# Substitutions in a nanobody against a Dokdonella nuclear transport factor 2 family protein

The target is a nuclear transport factor 2 family protein from Dokdonella.

Target sequence: MAFVLLSTLAACARVPDAKAIRSTIQAMAAAAEARRTGEVLDHVAADFTGNGGEFDRSALERLLRARVLAAQSLGVSIGDVEVELDGSRAIARFDVTLTDGSGRWLPDRRAVLRMTTGWRREGRGWLCYNANWAQR

Starting nanobody, numbered sequentially along the chain: QVQLQESGGGLVQAGGSLRLSCKASGIIVKKYLMTWYRQAPGKERELVALINTRSTIKTVDSVKGRFTISRDNVQNTVYLEMNNLKPEDTAVYYCNAQKDYSPALYWGQGTQVTVSS

Here is the predicted structure of the unmutated complex.
């Protein structure tokens, strides 16, 4: 009896999809701040497209590596994430605040990007298959 | 309209030097993250060196100490000085411009560098 109850409670304790997507976005931000471009891309679908098809996954990798290399100190902060679920797909909208230092302890520059991202469930996780962004 | 025109490539013996130029029109290079990439046959395009809007310079480890990026704001031109060239440096070299975190990217057509052993 108790053994079966614990098994069913563990199955019922699945992370809700919106929380899973938010956690994935936060993990990607932490990886970017740590300059771990490969870990960011682990959450990006192989068929990813960005900004109207101007970017595929390889182009996104090149962009990320150039931006990480260009910054002497990099801060990545995620604003409130609005998630709209539709079955195995989702849209997440949020602001990203980026700070970039050039050899000083204070950031030389701050930028805010508005992100609109498309997500799909793959196995037990979520992958970003589409992103559009613009600087605010 | 924006154009990036690379020049200065060619055939050179190992140990030799070349200077690549990227002359820009339609943008001001000082206002852009300017990057040199290279692509060898059958390989993906890879970053080589960059100079940002605050004149911070970075180079990848494989060319550090041999390649130097610089910017001439009067001539609106970015340079890549390549010294002690190796056959492994053989590639098409591309100039790239990106304004801060904008999605807009501009590419040159590339210039071939061939280093003979």
């Amino acid at each position: 009896m108790a053994f079966v109850l614990l098994s069913t409670l563990a199955a019922c304790a699945r992370v809700p999809d919106a929380k899973a997507i938010r956690s994935t976005i936060q993990a990607m931000a932490a990886a970017a701040e740590a300059r771990r471009t490969g870990e960011v891309l682990d959450h990006v679908a192989a068929d990813f497209t960005g900004n109207g098809g101007e970017f595929d996954r390889s182009a996104l990798e090149r962009l990320l590596r150039a931006r990480v290399l260009a910054a002497q100190s990099l801060g990545v902060s995620i604003g409130d994430v609005e998630v709209e679920l539709d079955g195995s797909r989702a849209i997440a909208r949020f602001d990203v605040t980026l700070t970039d230092g050039s050899g000083r302890w204070l950031p030389d520059r701050r930028a805010v990007l508005r992100m609109t991202t498309g997500w799909r469930r793959e196995g037990r996780g979520w992958l970003c298959y589409n992103a559009n962004w613009a600087q605010r | 309209q924006v154009q990036l025109q690379e020049s200065g490539g060619g055939l050179v013996q190992a140990g030799g030097s070349l200077r690549l130029s990227c002359k820009a029109s339609g943008i001001i290079v000082k206002k852009y993250l300017m990057t040199w990439y290279r692509q060898a046959p059958g390989k993906e395009r890879e970053l080589v060196a960059l100079i940002n809007t605050r004149s911070t310079i970075k180079t990848v480890d494989s060319v550090k100490g041999r390649f130097t990026i610089s910017r001439d704001n009067v001539q609106n031109t970015v340079y890549l000085e390549m010294n002690n060239l190796k056959p492994e440096d053989t590639a098409v070299y591309y100039c790239n411009a990106q304004k801060d975190y904008s999605p807009a990217l501009y590419w040159g057509q590339g210039t071939q560098v061939t280093v003979s052993s």

All structures and outcomes here are computed predictions, with no experimental measurements behind them.

## L33->F and Y101->P

The binder substitutions L33->F and Y101->P rank worse than the starting design and are dropped. In CDR1, L33 rests against target R67 and A70, while Y101 in CDR3 lies against target R67, L98, A111 and L113. Proline probably cannot cover that largely nonpolar patch as an aromatic ring does. The variant has no reliable predicted placement, however, and either change could be responsible.

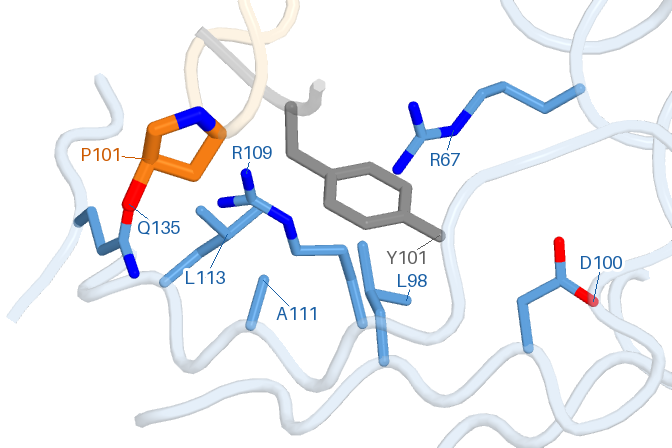
Binder Y101->P near target R67, L98, A111 and L113, with the old side chain gray, the new one orange and target residues blue. Dashes in these pictures mark polar contacts in a single prediction; the text counts only contacts that most of the models share.

## L50->P and N52->I

With L50->P and N52->I in CDR2, the binder ranks worse, so the starting design stays. L50 covers target A66, L69 and A70 on a helix, and N52 hydrogen-bonds to the backbone of A70. The new contacts are uncertain, but isoleucine has no side-chain donor for that bond, and proline may distort the binder's backbone.

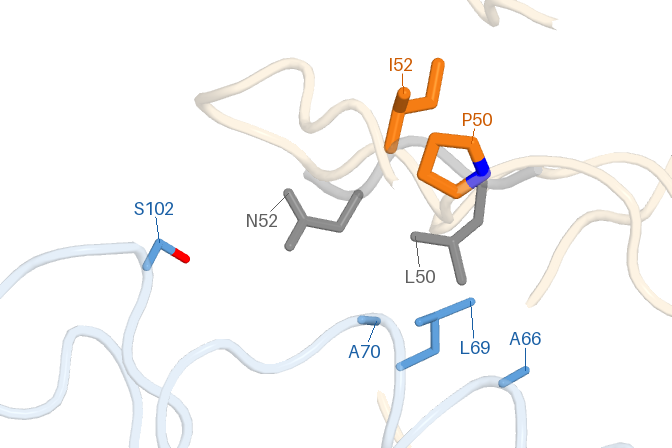
Binder L50->P and N52->I, overlaid on the earlier design's pose, beside target A66, L69 and A70.

## L33->A and Y101->W

Pairing L33->A with Y101->W also ranks worse than the start. Alanine offers less surface to target R67 and A70, while tryptophan may be too bulky for the site around target L98 and L113. Both explanations are tentative because the variant cannot be placed with confidence.

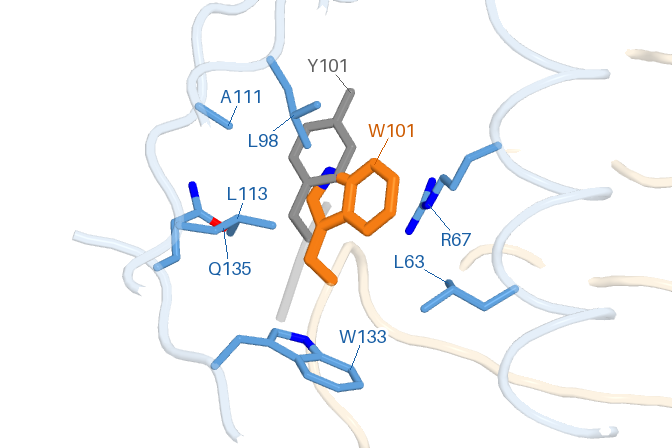
Binder Y101->W among target R67, L98, A111, L113 and W133.

## T56->E and S102->Y

The variant carrying T56->E and S102->Y ranks about the same as the start and is not kept. Binder position 56 only grazes target A70 with either side chain. Where S102 brushes target Q135, tyrosine settles against A134 and Q135. Binder Y101 also gains a hydrogen bond to target D100, and binder P103 reaches target F55. Added contacts alone evidently do not ensure stronger predicted binding.

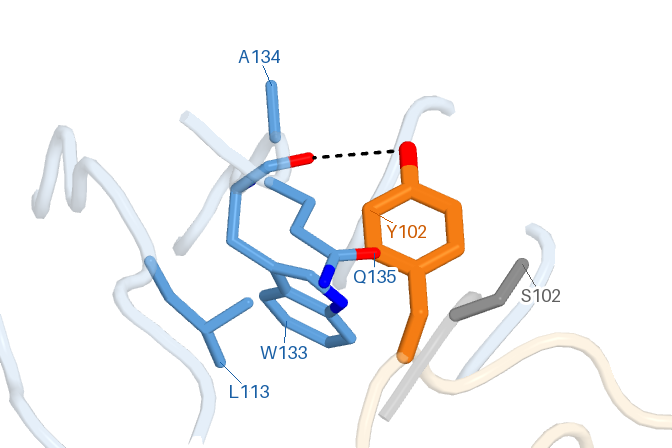
Binder S102->Y beside target L113, W133, A134 and Q135.

## T56->Y and Y101->N

Together, T56->Y and Y101->N rank worse, leaving the start as the best design so far. Binder T56 sits at the margin near target A70, whereas Y101 is closely engaged. A small polar asparagine seems a poor partner for target L98, A111 and L113, though no dependable pose confirms this and T56->Y may contribute.

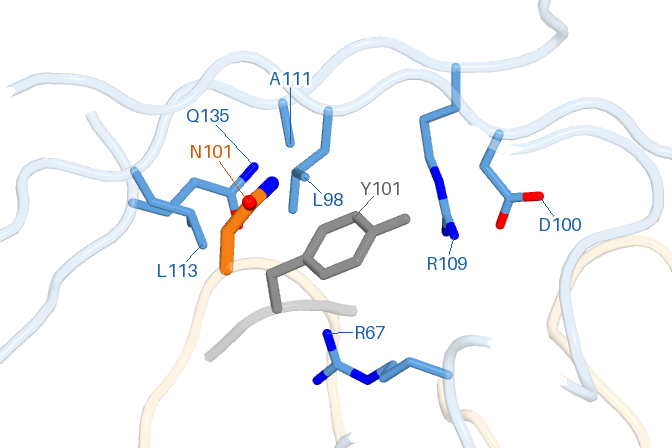
Binder Y101->N, overlaid on the earlier design's pose, near target R67, L98, A111 and L113.

## I57->P and L105->G

The combination of I57->P and L105->G ranks better and becomes the best design so far. Binder position 57 in CDR2 has no persistent target contact before or after. In CDR3, glycine gives up the packing of L105 against target F55, which binder P103 now meets.

The binder also loses the hydrogen bonds from N52 to target A70 and from Q98 to target R67, along with the salt bridge from its D100 to target R109. These contacts do not explain the gain. Proline restricts a backbone and glycine frees it, so altered loop shape is one possibility.

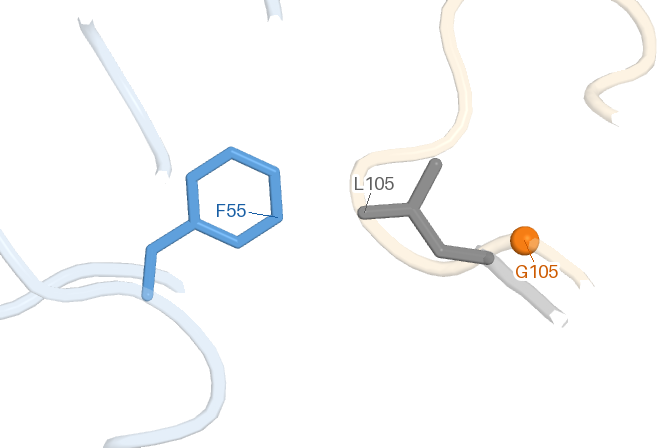
Binder L105->G next to target F55.

## D100->A and P103->Q

Adding D100->A and P103->Q to CDR3 gives a variant that ranks far better, and both are carried forward. Binder D100 makes a backbone hydrogen bond to target R67 but holds its negative charge near target D108. Alanine removes that likely repulsion and only skims R67. Glutamine trades the packing of P103 against target N51, F55 and W133 for light contact with E54 and F55.

New hydrogen bonds appear elsewhere: binder Y37 to the backbone of target R62, binder Q98 to target R67, and the backbone of binder S102 to target N51. Charge relief and a less constrained loop may both help, but their effects cannot be separated.

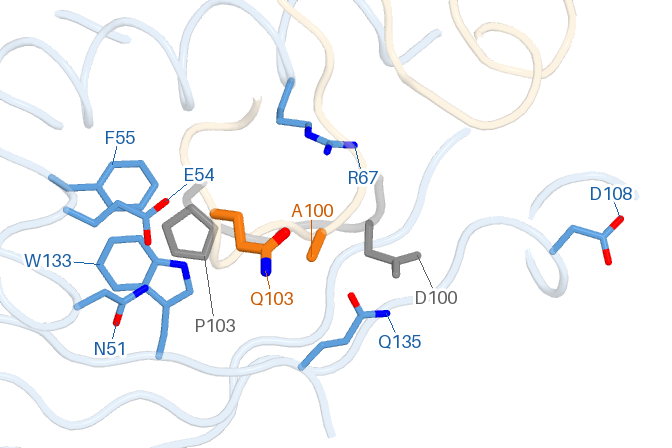
Binder D100->A and P103->Q with target N51, E54, F55, R67, D108 and W133.

## Y101->F and S102->F

Against the new best design so far, Y101->F with S102->F ranks far worse and is discarded. F101 keeps target R67, L98 and L113 and adds L63 and W105, but loses A111 and the backbone hydrogen bond to W133. F102 lies against target L113 and Q135, giving up serine's packing with W133 and its backbone bond to N51. Since main-chain bonds disappear after side-chain changes, the loop has probably shifted.

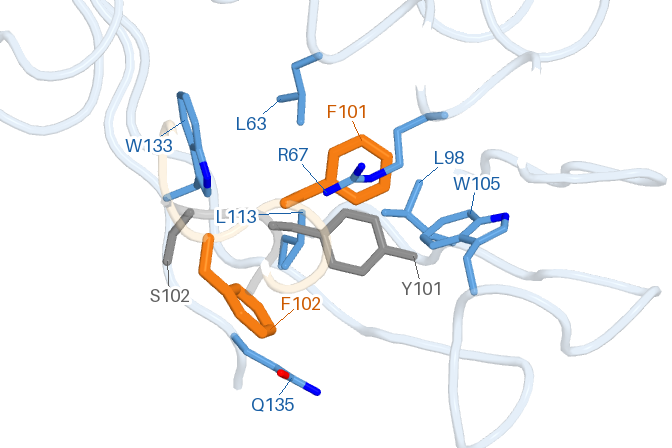
Binder Y101->F and S102->F among target L63, R67, L98, W105, L113, W133 and Q135.

## T56->Q and T59->V

The ranking hardly moves with T56->Q and T59->V, and neither is retained. Before and after, these CDR2 positions make only glancing contact, 56 with target Q72 and 59 with target L69. That peripheral location probably explains the tolerance.

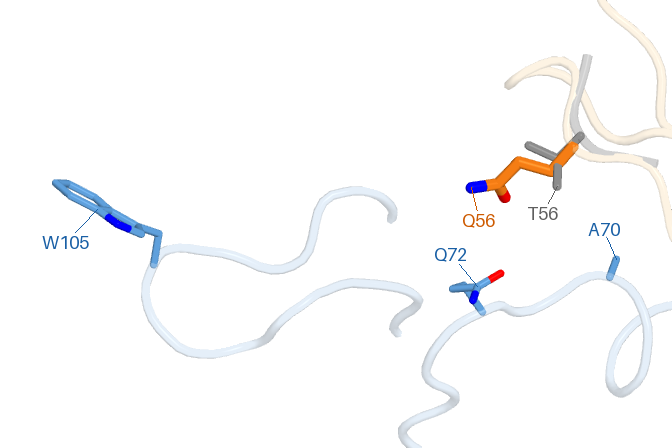
Binder T56->Q near target A70, Q72 and W105.

## K58->E and K99->D

Introducing K58->E and K99->D makes the binder rank far worse, so both lysines stay. K58 in CDR2 leans on target L69, and K99 in CDR3 has a backbone hydrogen bond to target R67. Neither contact is a salt bridge, yet the paired charge reversals leave no trustworthy pose. Shorter acidic side chains might pack less well or disturb the loops.

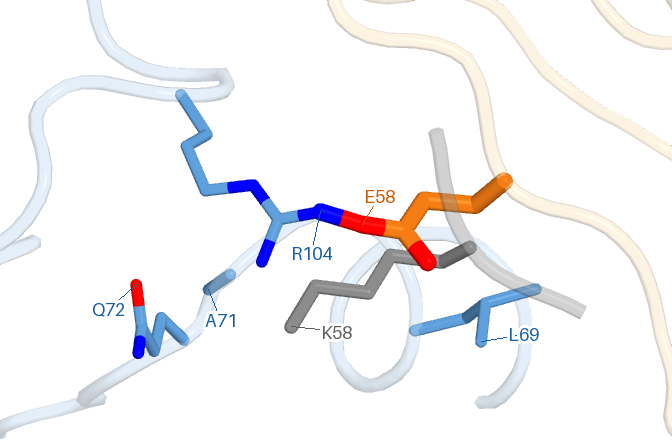
Binder K58->E beside target L69, A71, Q72 and R104.

## R54->L and K99->S

The pair R54->L and K99->S ranks far worse and is set aside. In CDR2, R54 forms a salt bridge with target D100 and rests on target W105, despite the nearby positive charge of target R109. Leucine contacts target R104 instead. S99 loses the backbone bond to target R67, and the bond from binder E44 to target S58 also goes. Losing these polar links plausibly outweighs any relief of repulsion.

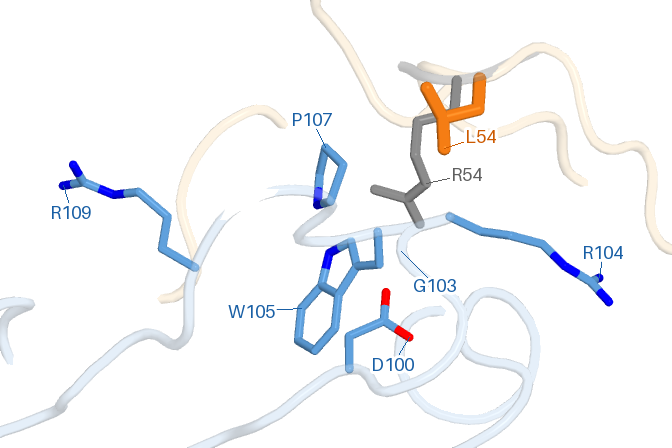
Binder R54->L near target D100, R104, W105 and R109.

## L50->I and R54->P

A variant with L50->I and R54->P ranks worse than the best design so far. Isoleucine covers the same target residues as leucine: A66, L69 and A70. Proline loses arginine's contacts with target D100 and W105 and scarcely reaches R109. This points toward position 54, although an effect of isoleucine's different branching cannot be excluded.

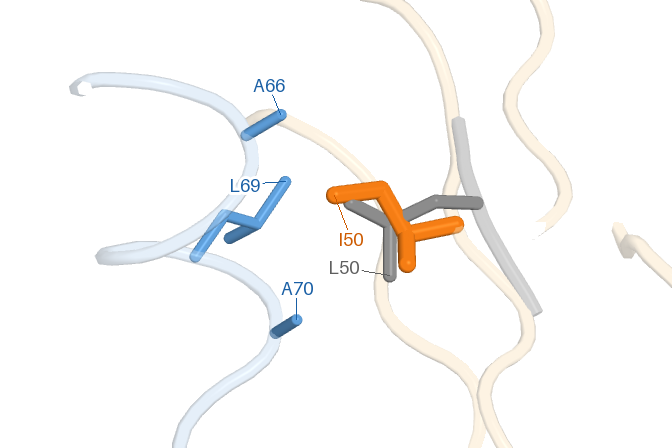
Binder L50->I against target A66, L69 and A70.

## L33->S and Q98->E

With L33->S and Q98->E, the design ranks far worse, and neither is adopted. E98 turns a CDR3 hydrogen bond with target R67 into a salt bridge, but S33 no longer packs against target R67 and A70. The backbone-mediated bonds from binder Y37 to target R62 and binder K99 to target R67 vanish too. A new charge pair apparently cannot make up for a looser fit along this helix.

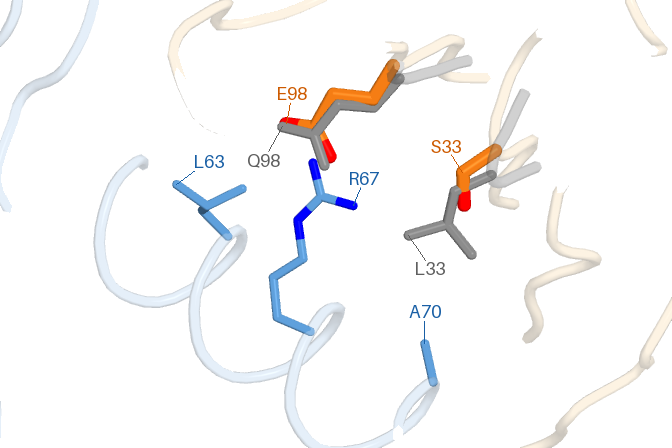
Binder L33->S and Q98->E around target L63, R67 and A70.

## T56->S and S102->R

Combining T56->S with S102->R ranks far worse, so the best design so far stands. S56 loses a faint contact with target Q72. R102 preserves the backbone bond to target N51 but packs against A134 in place of W133. Elsewhere, binder E44 and K99 lose their bonds to target S58 and R67, and binder A104 stops packing against target E54. Accommodating the long, charged arginine may displace CDR3.

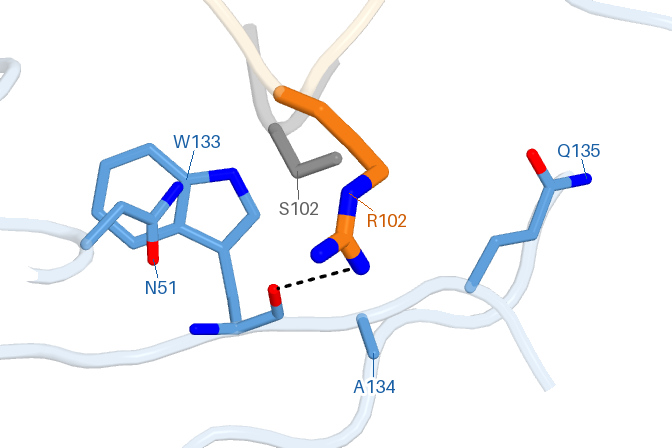
Binder S102->R beside target N51, W133, A134 and Q135.

## R54->K and Y101->F

The substitutions R54->K and Y101->F together rank worse and are not kept. Lysine retains the positive charge but lies against target R104, without the salt bridge to target D100. Phenylalanine keeps the backbone bond to target W133 this time, while exchanging target A111 for W105 and L106. Even chemically similar residues can find different partners, and either shift could account for the decline.

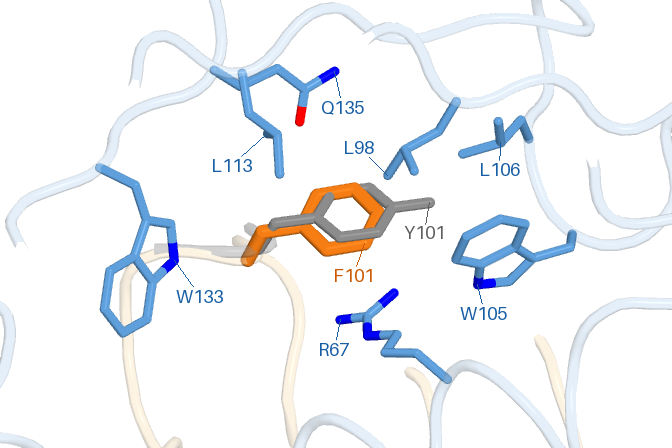
Binder Y101->F among target R67, L98, W105, L106, L113 and W133.

## Q103->R and A104->V

With Q103->R and A104->V in CDR3, the variant ranks better and becomes the best design so far. Whereas Q103 only brushes target E54 and F55, arginine packs against E54 and forms a salt bridge with it. Valine keeps alanine's backbone bond to target E54 and its packing against E54 and F55. The charge pair is a plausible source of the gain, though valine's larger nonpolar surface may also help.

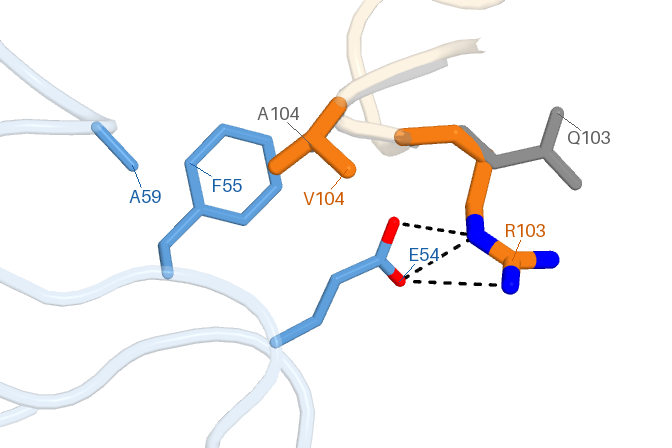
Binder Q103->R and A104->V near target E54, F55 and A59.

## S102->P and R103->K

The variant bearing S102->P and R103->K ranks far worse and is dropped. Binder S102 has a backbone hydrogen bond to target N51 and touches W133, while binder R103 pairs with target E54. Proline lacks a backbone NH and constrains the loop, and lysine may not reproduce arginine's geometry. Without a reliable pose, these remain inferences.

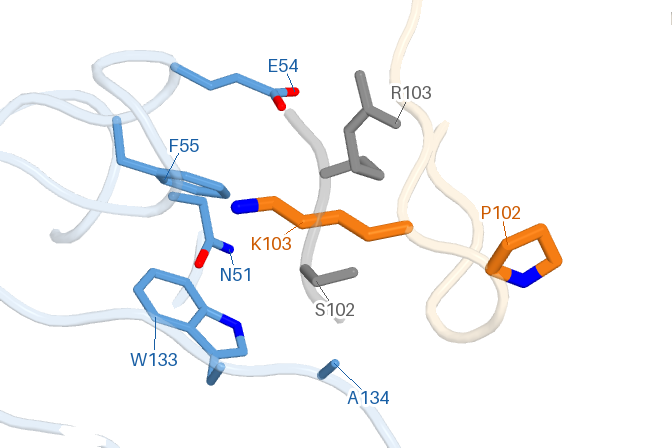
Binder S102->P and R103->K, overlaid on the earlier design's pose, near target N51, E54, F55 and W133.

## The final design and what the target wants

The overall best design carries I57->P, D100->A, P103->R (by way of glutamine), A104->V and L105->G. It ranks far better than the start, and its interface is predicted with confidence.

Final sequence: QVQLQESGGGLVQAGGSLRLSCKASGIIVKKYLMTWYRQAPGKERELVALINTRSTPKTVDSVKGRFTISRDNVQNTVYLEMNNLKPEDTAVYYCNAQKAYSRVGYWGQGTQVTVSS

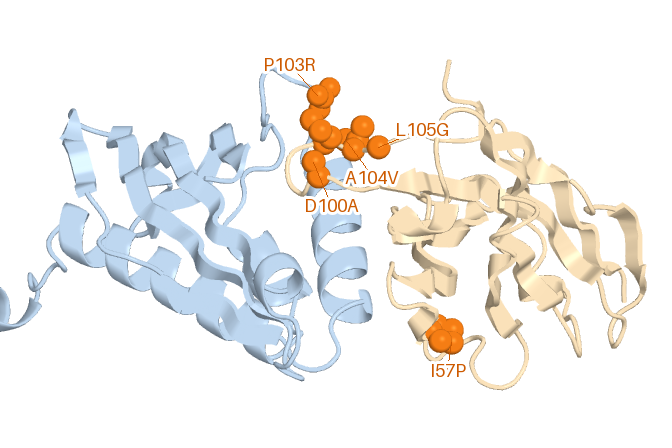
The final complex, with the target pale blue, the binder pale orange and side chains that differ from the start as orange spheres.

Along the target helix from R62 to A70, the predictions favor nonpolar packing supported by hydrogen bonds. Binder L33, L47, L50 and K58 cover this surface, framework Y37 and W107 meet target R62, and binder Q98 and the K99 backbone bond to target R67. Arginine is favored at binder position 54 over the replacements tried, although its salt bridge with target D100 is not seen in the final model.

In CDR3, the predictions favor tyrosine at 101 against target R67, L98, A111 and L113, and serine at 102 with its backbone bonded to target N51. Arginine at 103 and a compact nonpolar residue at 104 suit target E54 and F55. Alanine at binder 100 avoids placing an acid beside target D108. Binder P57 and G105 are favored as a pair, for reasons the contacts do not reveal.

The predictions argue against replacing binder L33 or Y101, making both K58 and K99 acidic, or gaining side-chain contacts at the expense of backbone hydrogen bonds. At binder 102, tyrosine is tolerated in the starting loop, but phenylalanine, arginine and proline all appear in later variants that rank far worse. Because every variant changes two residues, each single-position preference is an inference.